Mutating a nanobody against a MerR family regulator

The target is a MerR family transcriptional regulator from Candidatus Desantisbacteria, possibly a single domain of it.

Target sequence: MEELKLFYTIAEVSKLTGIKSYILRYWESEFKHLQPEREKGRRRYRNEDVKMVLCIKKLLYDEGYTIAGARSKLRKELKLEPEPKPVNPRENGYKETINKLKNQLEALREIVRKKE

Starting nanobody, numbered sequentially like the target: EVQLQASGGGLVQAGGSLRLSCAASGRTFSLTIMAWFRQAPGKEREFVTAINLIDGTTSYTDSVKGRFTISRDNAKNTVYLEMNSLKPEDTAVYYCATDGLSYRGSPFSEERYAYWGQGTQVTVSS

The predicted pose of the binder on its target:
Amino acid sequence: MEELKLFYTIAEVSKLTGIKSYILRYWESEFKHLQPEREKGRRRYRNEDVKMVLCIKKLLYDEGYTIAGARSKLRKELKLEPEPKPVNPRENGYKETINKLKNQLEALREIVRKKE
Amino acid sequence: EVQLQASGGGLVQAGGSLRLSCAASGRTFSLTIMAWFRQAPGKEREFVTAINLIDGTTSYTDSVKGRFTISRDNAKNTVYLEMNSLKPEDTAVYYCATDGLSYRGSPFSEERYAYWGQGTQVTVSS
């Protein structure tokens, strides 16, 4: 079973969404809600950034909004959502990783302690 | 605005199987991640599994790996949880959840998810 994929390159997003990379870069400049992280100068799209790309695509291509209309629509939709909670990234993932490392270290201690 | 309807729960004997469904309705925006959480009586709600609706990748909590399978039918806006080899400790209310447009953070945390179903009871008898 594959692990949940959380990060995408701009090339991967282009392939998944069918939106060319130069258009994705243009949308970043036109839509303030599409702001992928930069890691060492490279774009790193999260799952929620890809969701925003898909929403923009639907508004512009399927529903016929202009750029300005799509901005207004997104702003309204975001106000209708429940209030977002402060982000606490990967805290549970860190706990699981720490627990796994502790278990591995304990298993190694048992091996080292055992005599020949 | 997004409404989630969880169904398929029930009473089953240990070793049995159930299939839960979570149907999404409402908003026209694409859903990108859906998860199942569960809450046993007197315990905190815990992560069970999630699926990335974009690429089909999944994650499972350790206690259900190999027994539970999450799947999707994007045409019906529905996610399924196939639960096999059920144990009494799987007894809980199972909730499905999905993220909102502005939500960020760990997919394993409740805070990531804006919209929640009402839950469906799963009871596993010994």

Every structure and outcome here is a computed view of the interface, not a laboratory result.

The first candidate tries G100F/G105F in CDR3, and predicted binding holds about steady against the reference, for now the starting design. Both glycines only graze the target. Binder F100 rests against target E81 while F105 hardly engages, and the shifted pose loses hydrogen bonds from binder L101 and S102 to E81. Gains in CDR1 and CDR2 may offset this. The reference stays.

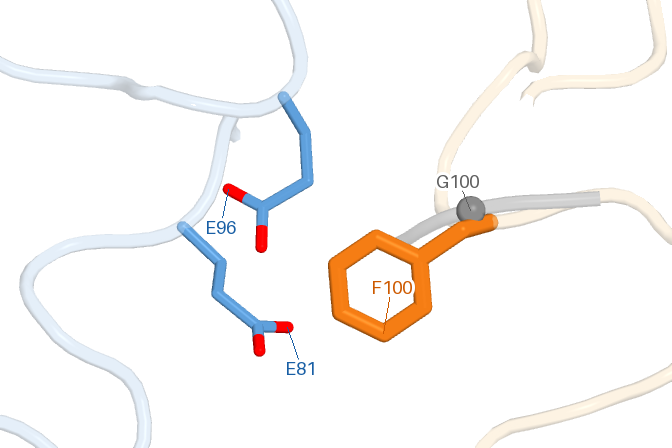
G100F near target E81 and E96, with the old binder laid onto the new pose, the old side chain gray, the new one orange and target residues blue. In every panel, a dashed line is a polar contact in that particular model; some don't hold up in repeat predictions, and the text doesn't count them.

With S102D/G105W in place, the binder is predicted to underperform the reference. Binder S102 hydrogen-bonds to target E81, but neither new residue keeps a steady contact, and the pose moves. An aspartate beside that glutamate may be repelled, though the bulky tryptophan could also be responsible.

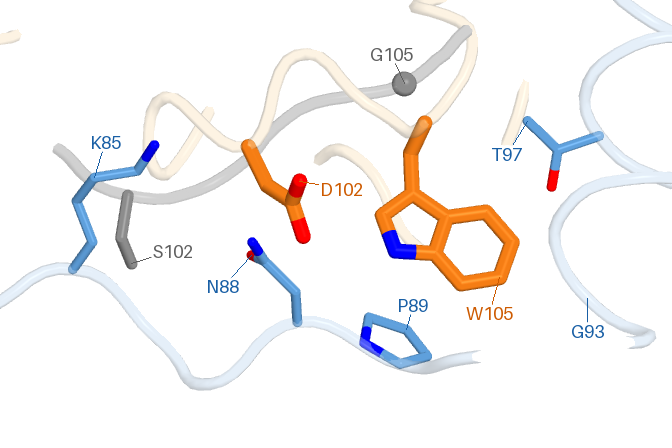
S102D/G105W near target K85, N88, P89, G93 and T97, with the old binder laid onto the new pose.

For T57S/L101Y, the computed change in binding is negligible. In CDR2, binder S57 keeps the hydrogen bond to the target K5 backbone but loses threonine's packing. Binder Y101, like leucine, touches target L78 and bonds to E81 through its backbone, and it also reaches H33, E48 and M52. The pose shifts and binder S102 releases target E81, so this looks like an even trade.

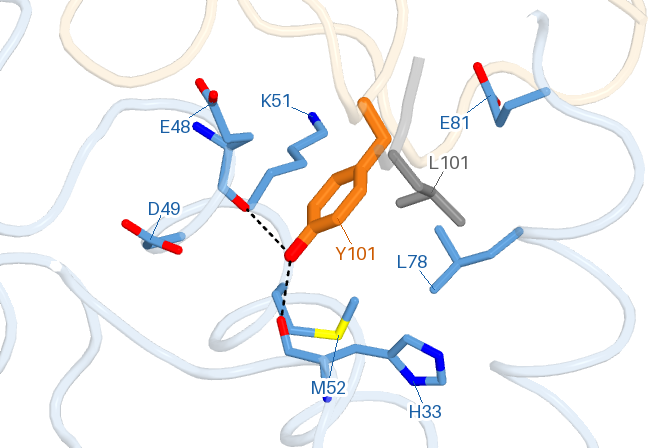
L101Y among target H33, E48, D49, K51, M52, L78 and E81.

In the I51V/R104E variant, modelled binding is about as strong as in the reference. Binder position 51 merely brushes target L4 either way. Binder R104 pairs with target D49 but sits near the like-charged R46, and glutamate pairs with R46 instead. With both charges nearby, this site seems to accept either sign.

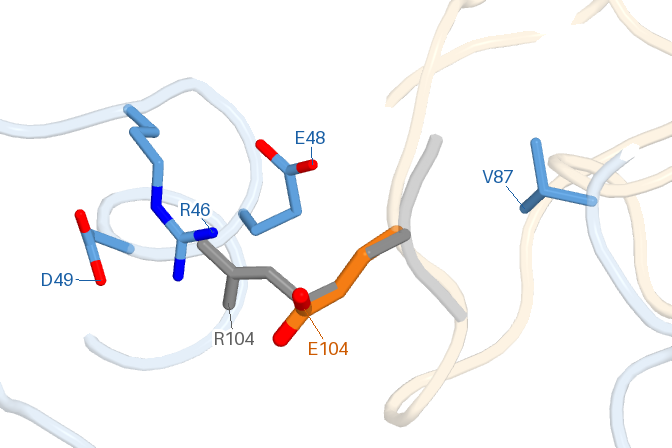
R104E beside target R46, E48, D49 and V87.

T57S/R104G is expected to leave the complex about as stable. Binder S57 again holds the target K5 backbone, while G104 gives up the salt bridge to target D49. Perhaps that bridge is worth little, or relief from target R46 repays its loss. The starting design remains the reference.

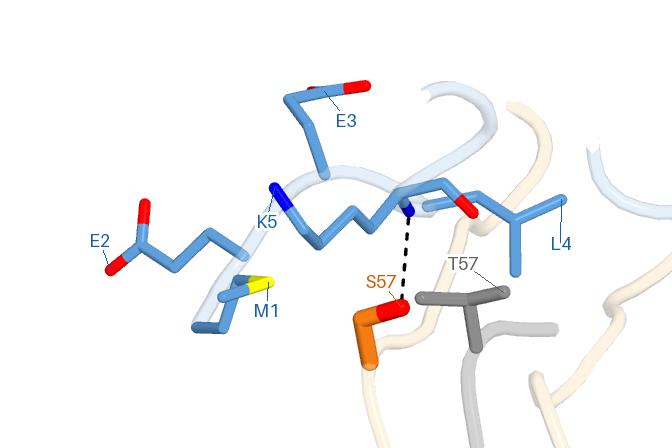
T57S beside target M1, E2, E3, L4 and K5.

The next candidate tries I54K/D99Y, and predicted binding drops sharply. In the reference, binder I54 in CDR2 lies against the nonpolar target L16 and V50, and D99 in CDR3 pairs with target K51. Putting a charge on a greasy patch and removing a salt bridge could each hurt, but the variant cannot be placed reliably enough to tell.

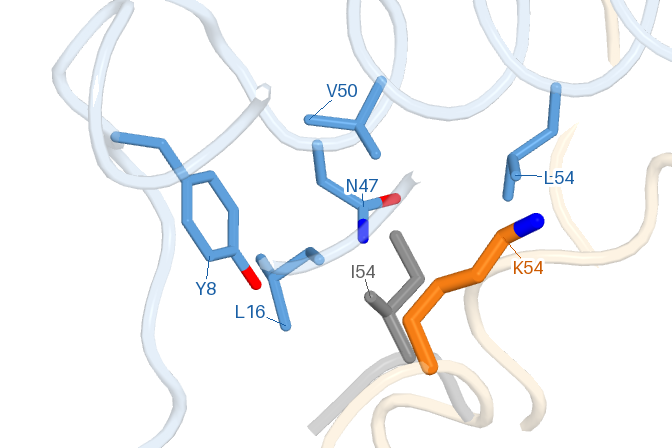
I54K laid onto the earlier design's pose, near target Y8, L16, N47, V50 and L54.

With G105H/R112K, the binder is predicted to outbind the reference. Where glycine only grazes target E48, binder H105 hydrogen-bonds to target R46 and the K85 backbone and leans on V87. Binder K112 keeps arginine's links to target N47 and E48. The new contacts suggest that histidine, a compact polar ring, bridges two target loops, although neither mutation is tested alone. This pair becomes the reference.

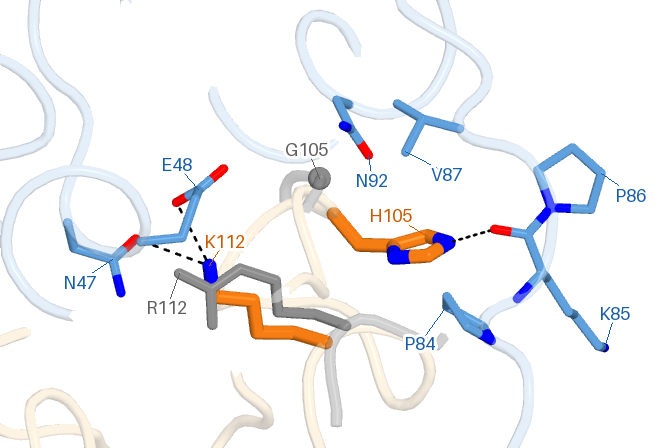
G105H/R112K among target N47, E48, P84, K85, P86, V87 and N92.

For S102R/Y103W, the computed change is an increase in binding. Binder S102 makes only glancing contact in this reference. Arginine forms salt bridges with target E81 and E83 and hydrogen bonds to the L78 and E81 backbones. Binder W103 keeps tyrosine's bond to the target P82 backbone and spreads over P82, E83 and P84. A positive charge and a broad ring plausibly suit this acidic, proline-rich loop, even though binder D99 loses its salt bridge to target K51. Both mutations join the reference.

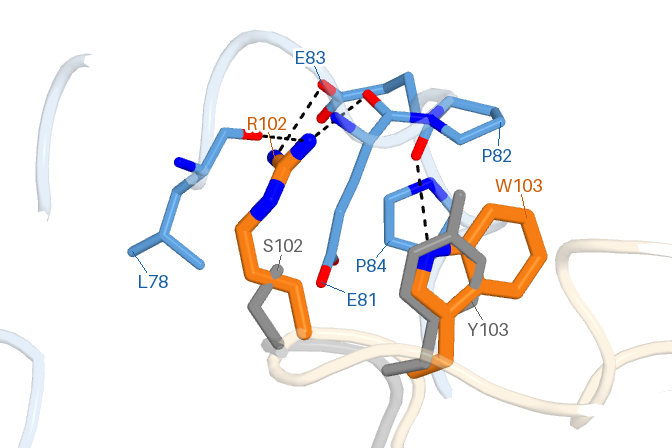
S102R/Y103W against target L78, E81, P82, E83 and P84.

In the I54Y/Y115K variant, modelled binding is far weaker than in the reference. Binder Y54 touches target L16, V50 and L54, where isoleucine touches N47 and V50. At the end of CDR3, K115 loses tyrosine's contact with target P82, and binder R27 in CDR1 also loses contacts. The missing ring on proline may matter, or the larger residue at 54 may unsettle the fit.

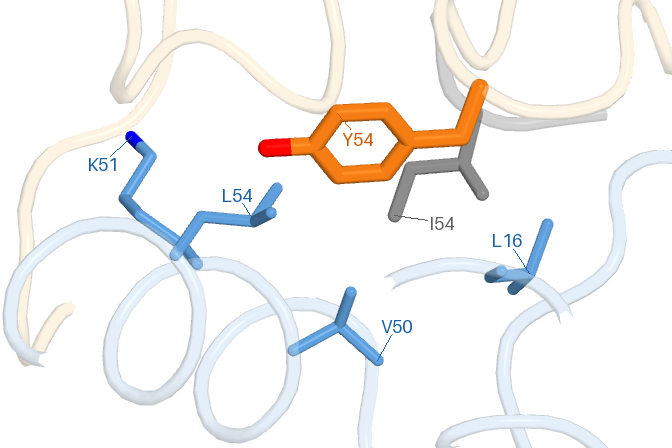
I54Y near target L16, V50, K51 and L54, with the old binder laid onto the new pose.

L101D/F108W is expected to weaken the complex greatly. Binder L101 nestles against target K51, M52 and L78, whereas aspartate scarcely reaches K51. Binder W108 keeps phenylalanine's contact with target L4 but not with E96 or N99, and the pose shifts. A short, charged group probably fits poorly where leucine sat, though the tryptophan may share the blame.

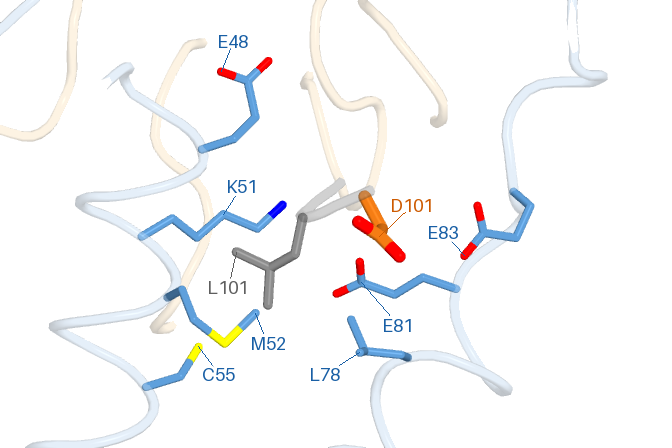
L101D among target E48, K51, M52, C55, L78, E81 and E83.

Trying L101G/S109L also sends predicted binding steeply down. Binder G101 loses leucine's packing and the backbone bond to target E81, and L109 cannot make serine's hydrogen bond to target K95. The pose moves again. Since the tyrosine candidate held steady, position 101 seems to need a sizeable, mostly nonpolar side chain.

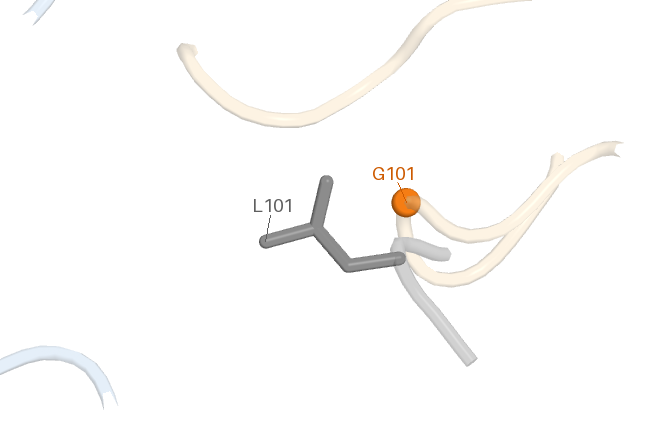
L101G with the old binder laid onto the new pose and no target residue close enough to draw.

With T32W/I33N in CDR1, the binder is predicted to fall far short of the reference. Binder T32 fits against target N47, E48 and K51, while I33 hardly meets the target. No dependable pose emerges, so crowding by tryptophan or a disturbed binder fold from losing isoleucine are only guesses.

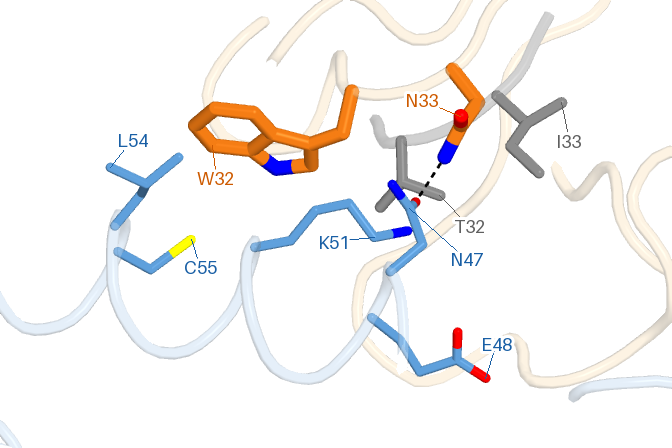
T32W/I33N near target N47, E48, K51, L54 and C55.

For H105R/K112R, the computed change is a large decrease in binding. Binder R112, the original residue, still pairs with target E48. Binder R105, however, only brushes target R46, losing histidine's hold on R46 and on K85 through V87. Position 105 is the likelier cause, perhaps because a long cation is unwelcome between target R46 and K85.

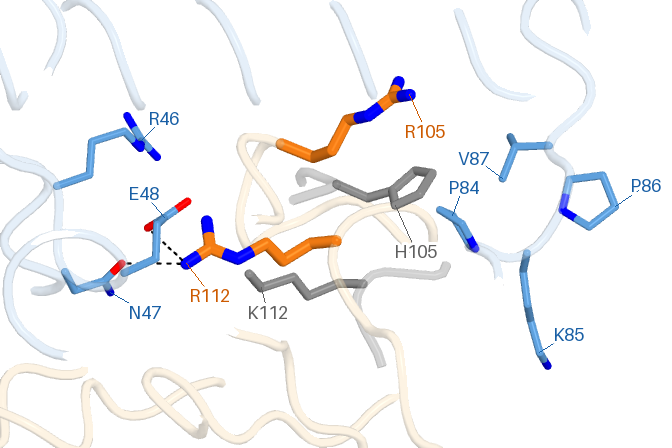
H105R/K112R among target R46, N47, E48, P84, K85, P86 and V87.

In the T58P/W103R variant, modelled binding is much weaker. Binder T58 in CDR2 makes a backbone-to-backbone hydrogen bond with target L4, which disappears with proline, a residue lacking an amide hydrogen. Binder R103 leaves the target's P82 to P84 stretch for E48 and D49, and the pose shifts. Its new salt bridge apparently cannot repay these losses.

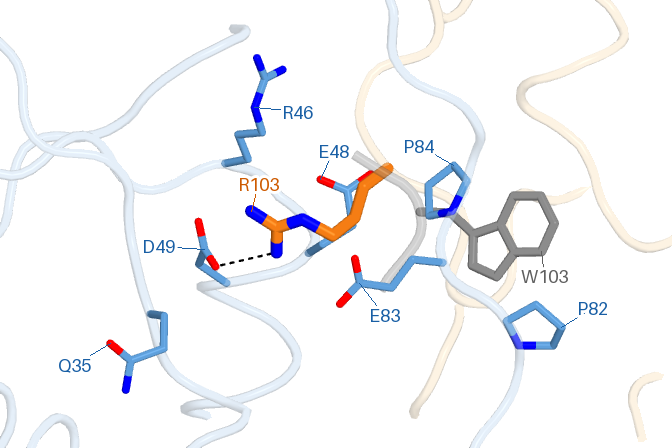
W103R near target Q35, R46, E48, D49, P82, E83 and P84.

A50L/I51F is expected to weaken the complex substantially. Both original CDR2 residues just skim target L4. Binder L50 now presses against it and F51 has no steady contact, while binder N52 and T57 lose their hydrogen bonds to the target K5 backbone. The added bulk may distort the base of CDR2.

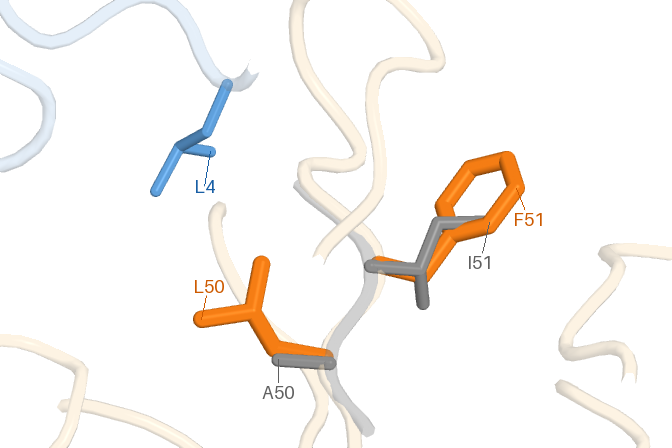
A50L/I51F beside target L4.

The next candidate tries F29L/T57N, and predicted binding drops. In CDR1, binder L29 keeps phenylalanine's contacts with target C55 and K58 but loses L54 and the backbone bond to K51. Binder N57 bonds to the backbone of target E3 instead of K5, and binder N52 also releases K5. Either the smaller helix contact or the rearranged hydrogen bonds could explain the decline.

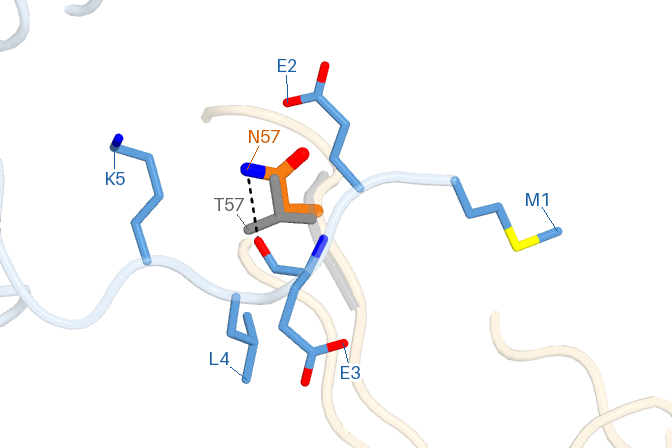
T57N beside target M1, E2, E3, L4 and K5.

With R102Y/S109D, the binder is predicted to underperform the reference by a wide margin. Binder Y102 loses arginine's salt bridges and hydrogen bonds around target E81, and the pose shifts. Binder D109 loses serine's contact with target K95, despite having the complementary charge. Losing arginine is a plausible cause, but the two effects cannot be separated.

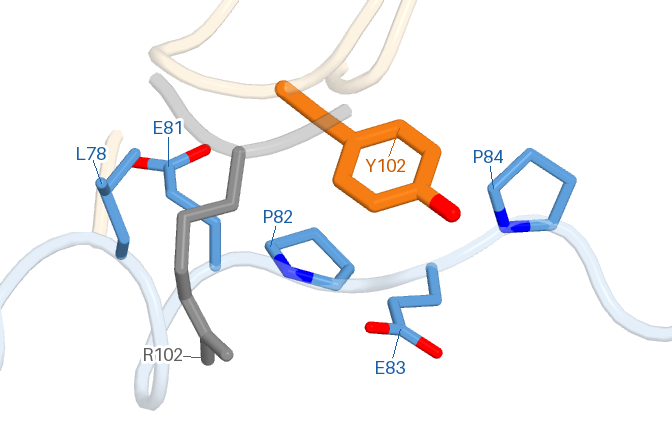
R102Y near target L78, E81, P82, E83 and P84.

The best design overall carries S102R/Y103W/G105H/R112K. It has a confidently modelled interface and is predicted to bind far better than the starting design.

Final nanobody: EVQLQASGGGLVQAGGSLRLSCAASGRTFSLTIMAWFRQAPGKEREFVTAINLIDGTTSYTDSVKGRFTISRDNAKNTVYLEMNSLKPEDTAVYYCATDGLRWRHSPFSEEKYAYWGQGTQVTVSS

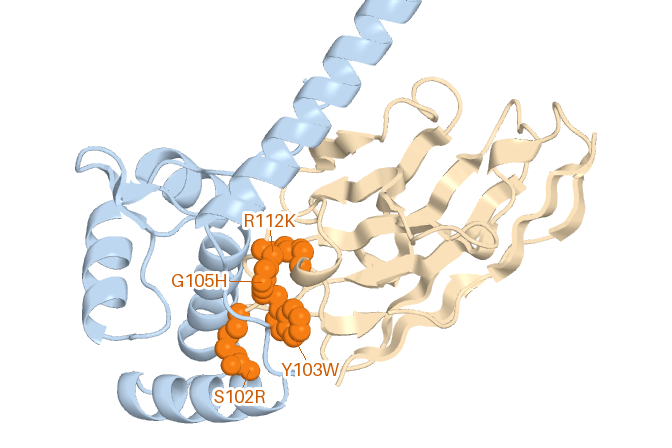
The whole final complex, with the target pale blue, the binder pale orange and side chains that differ from the start as orange spheres.

Because mutations come in pairs, preferences at single positions remain inferences. The predictions favor a CDR3 that follows the target from L78 to V87. It has a large, mostly nonpolar residue at binder 101, arginine at 102 for target E81 and E83, a broad aromatic at 103 over the prolines, and histidine at 105 between target R46 and K85. They also favor keeping binder F108, S109 and Y115, and a positive residue at 112 for target E48. Binder 104 appears tolerant, at least in the starting design.

Elsewhere, the predictions favor binder F29 and the small T32 against the target helix around K51, and I54 against target V50. Threonine or serine at binder 57 and a hydrogen-bonding backbone at 58 hold target L4 and K5. They argue against aspartate or glycine at binder 101, aspartate or tyrosine at 102, arginine at 103 or 105, proline at 58, lysine or tyrosine at 54, and extra bulk at 32, 50 and 51.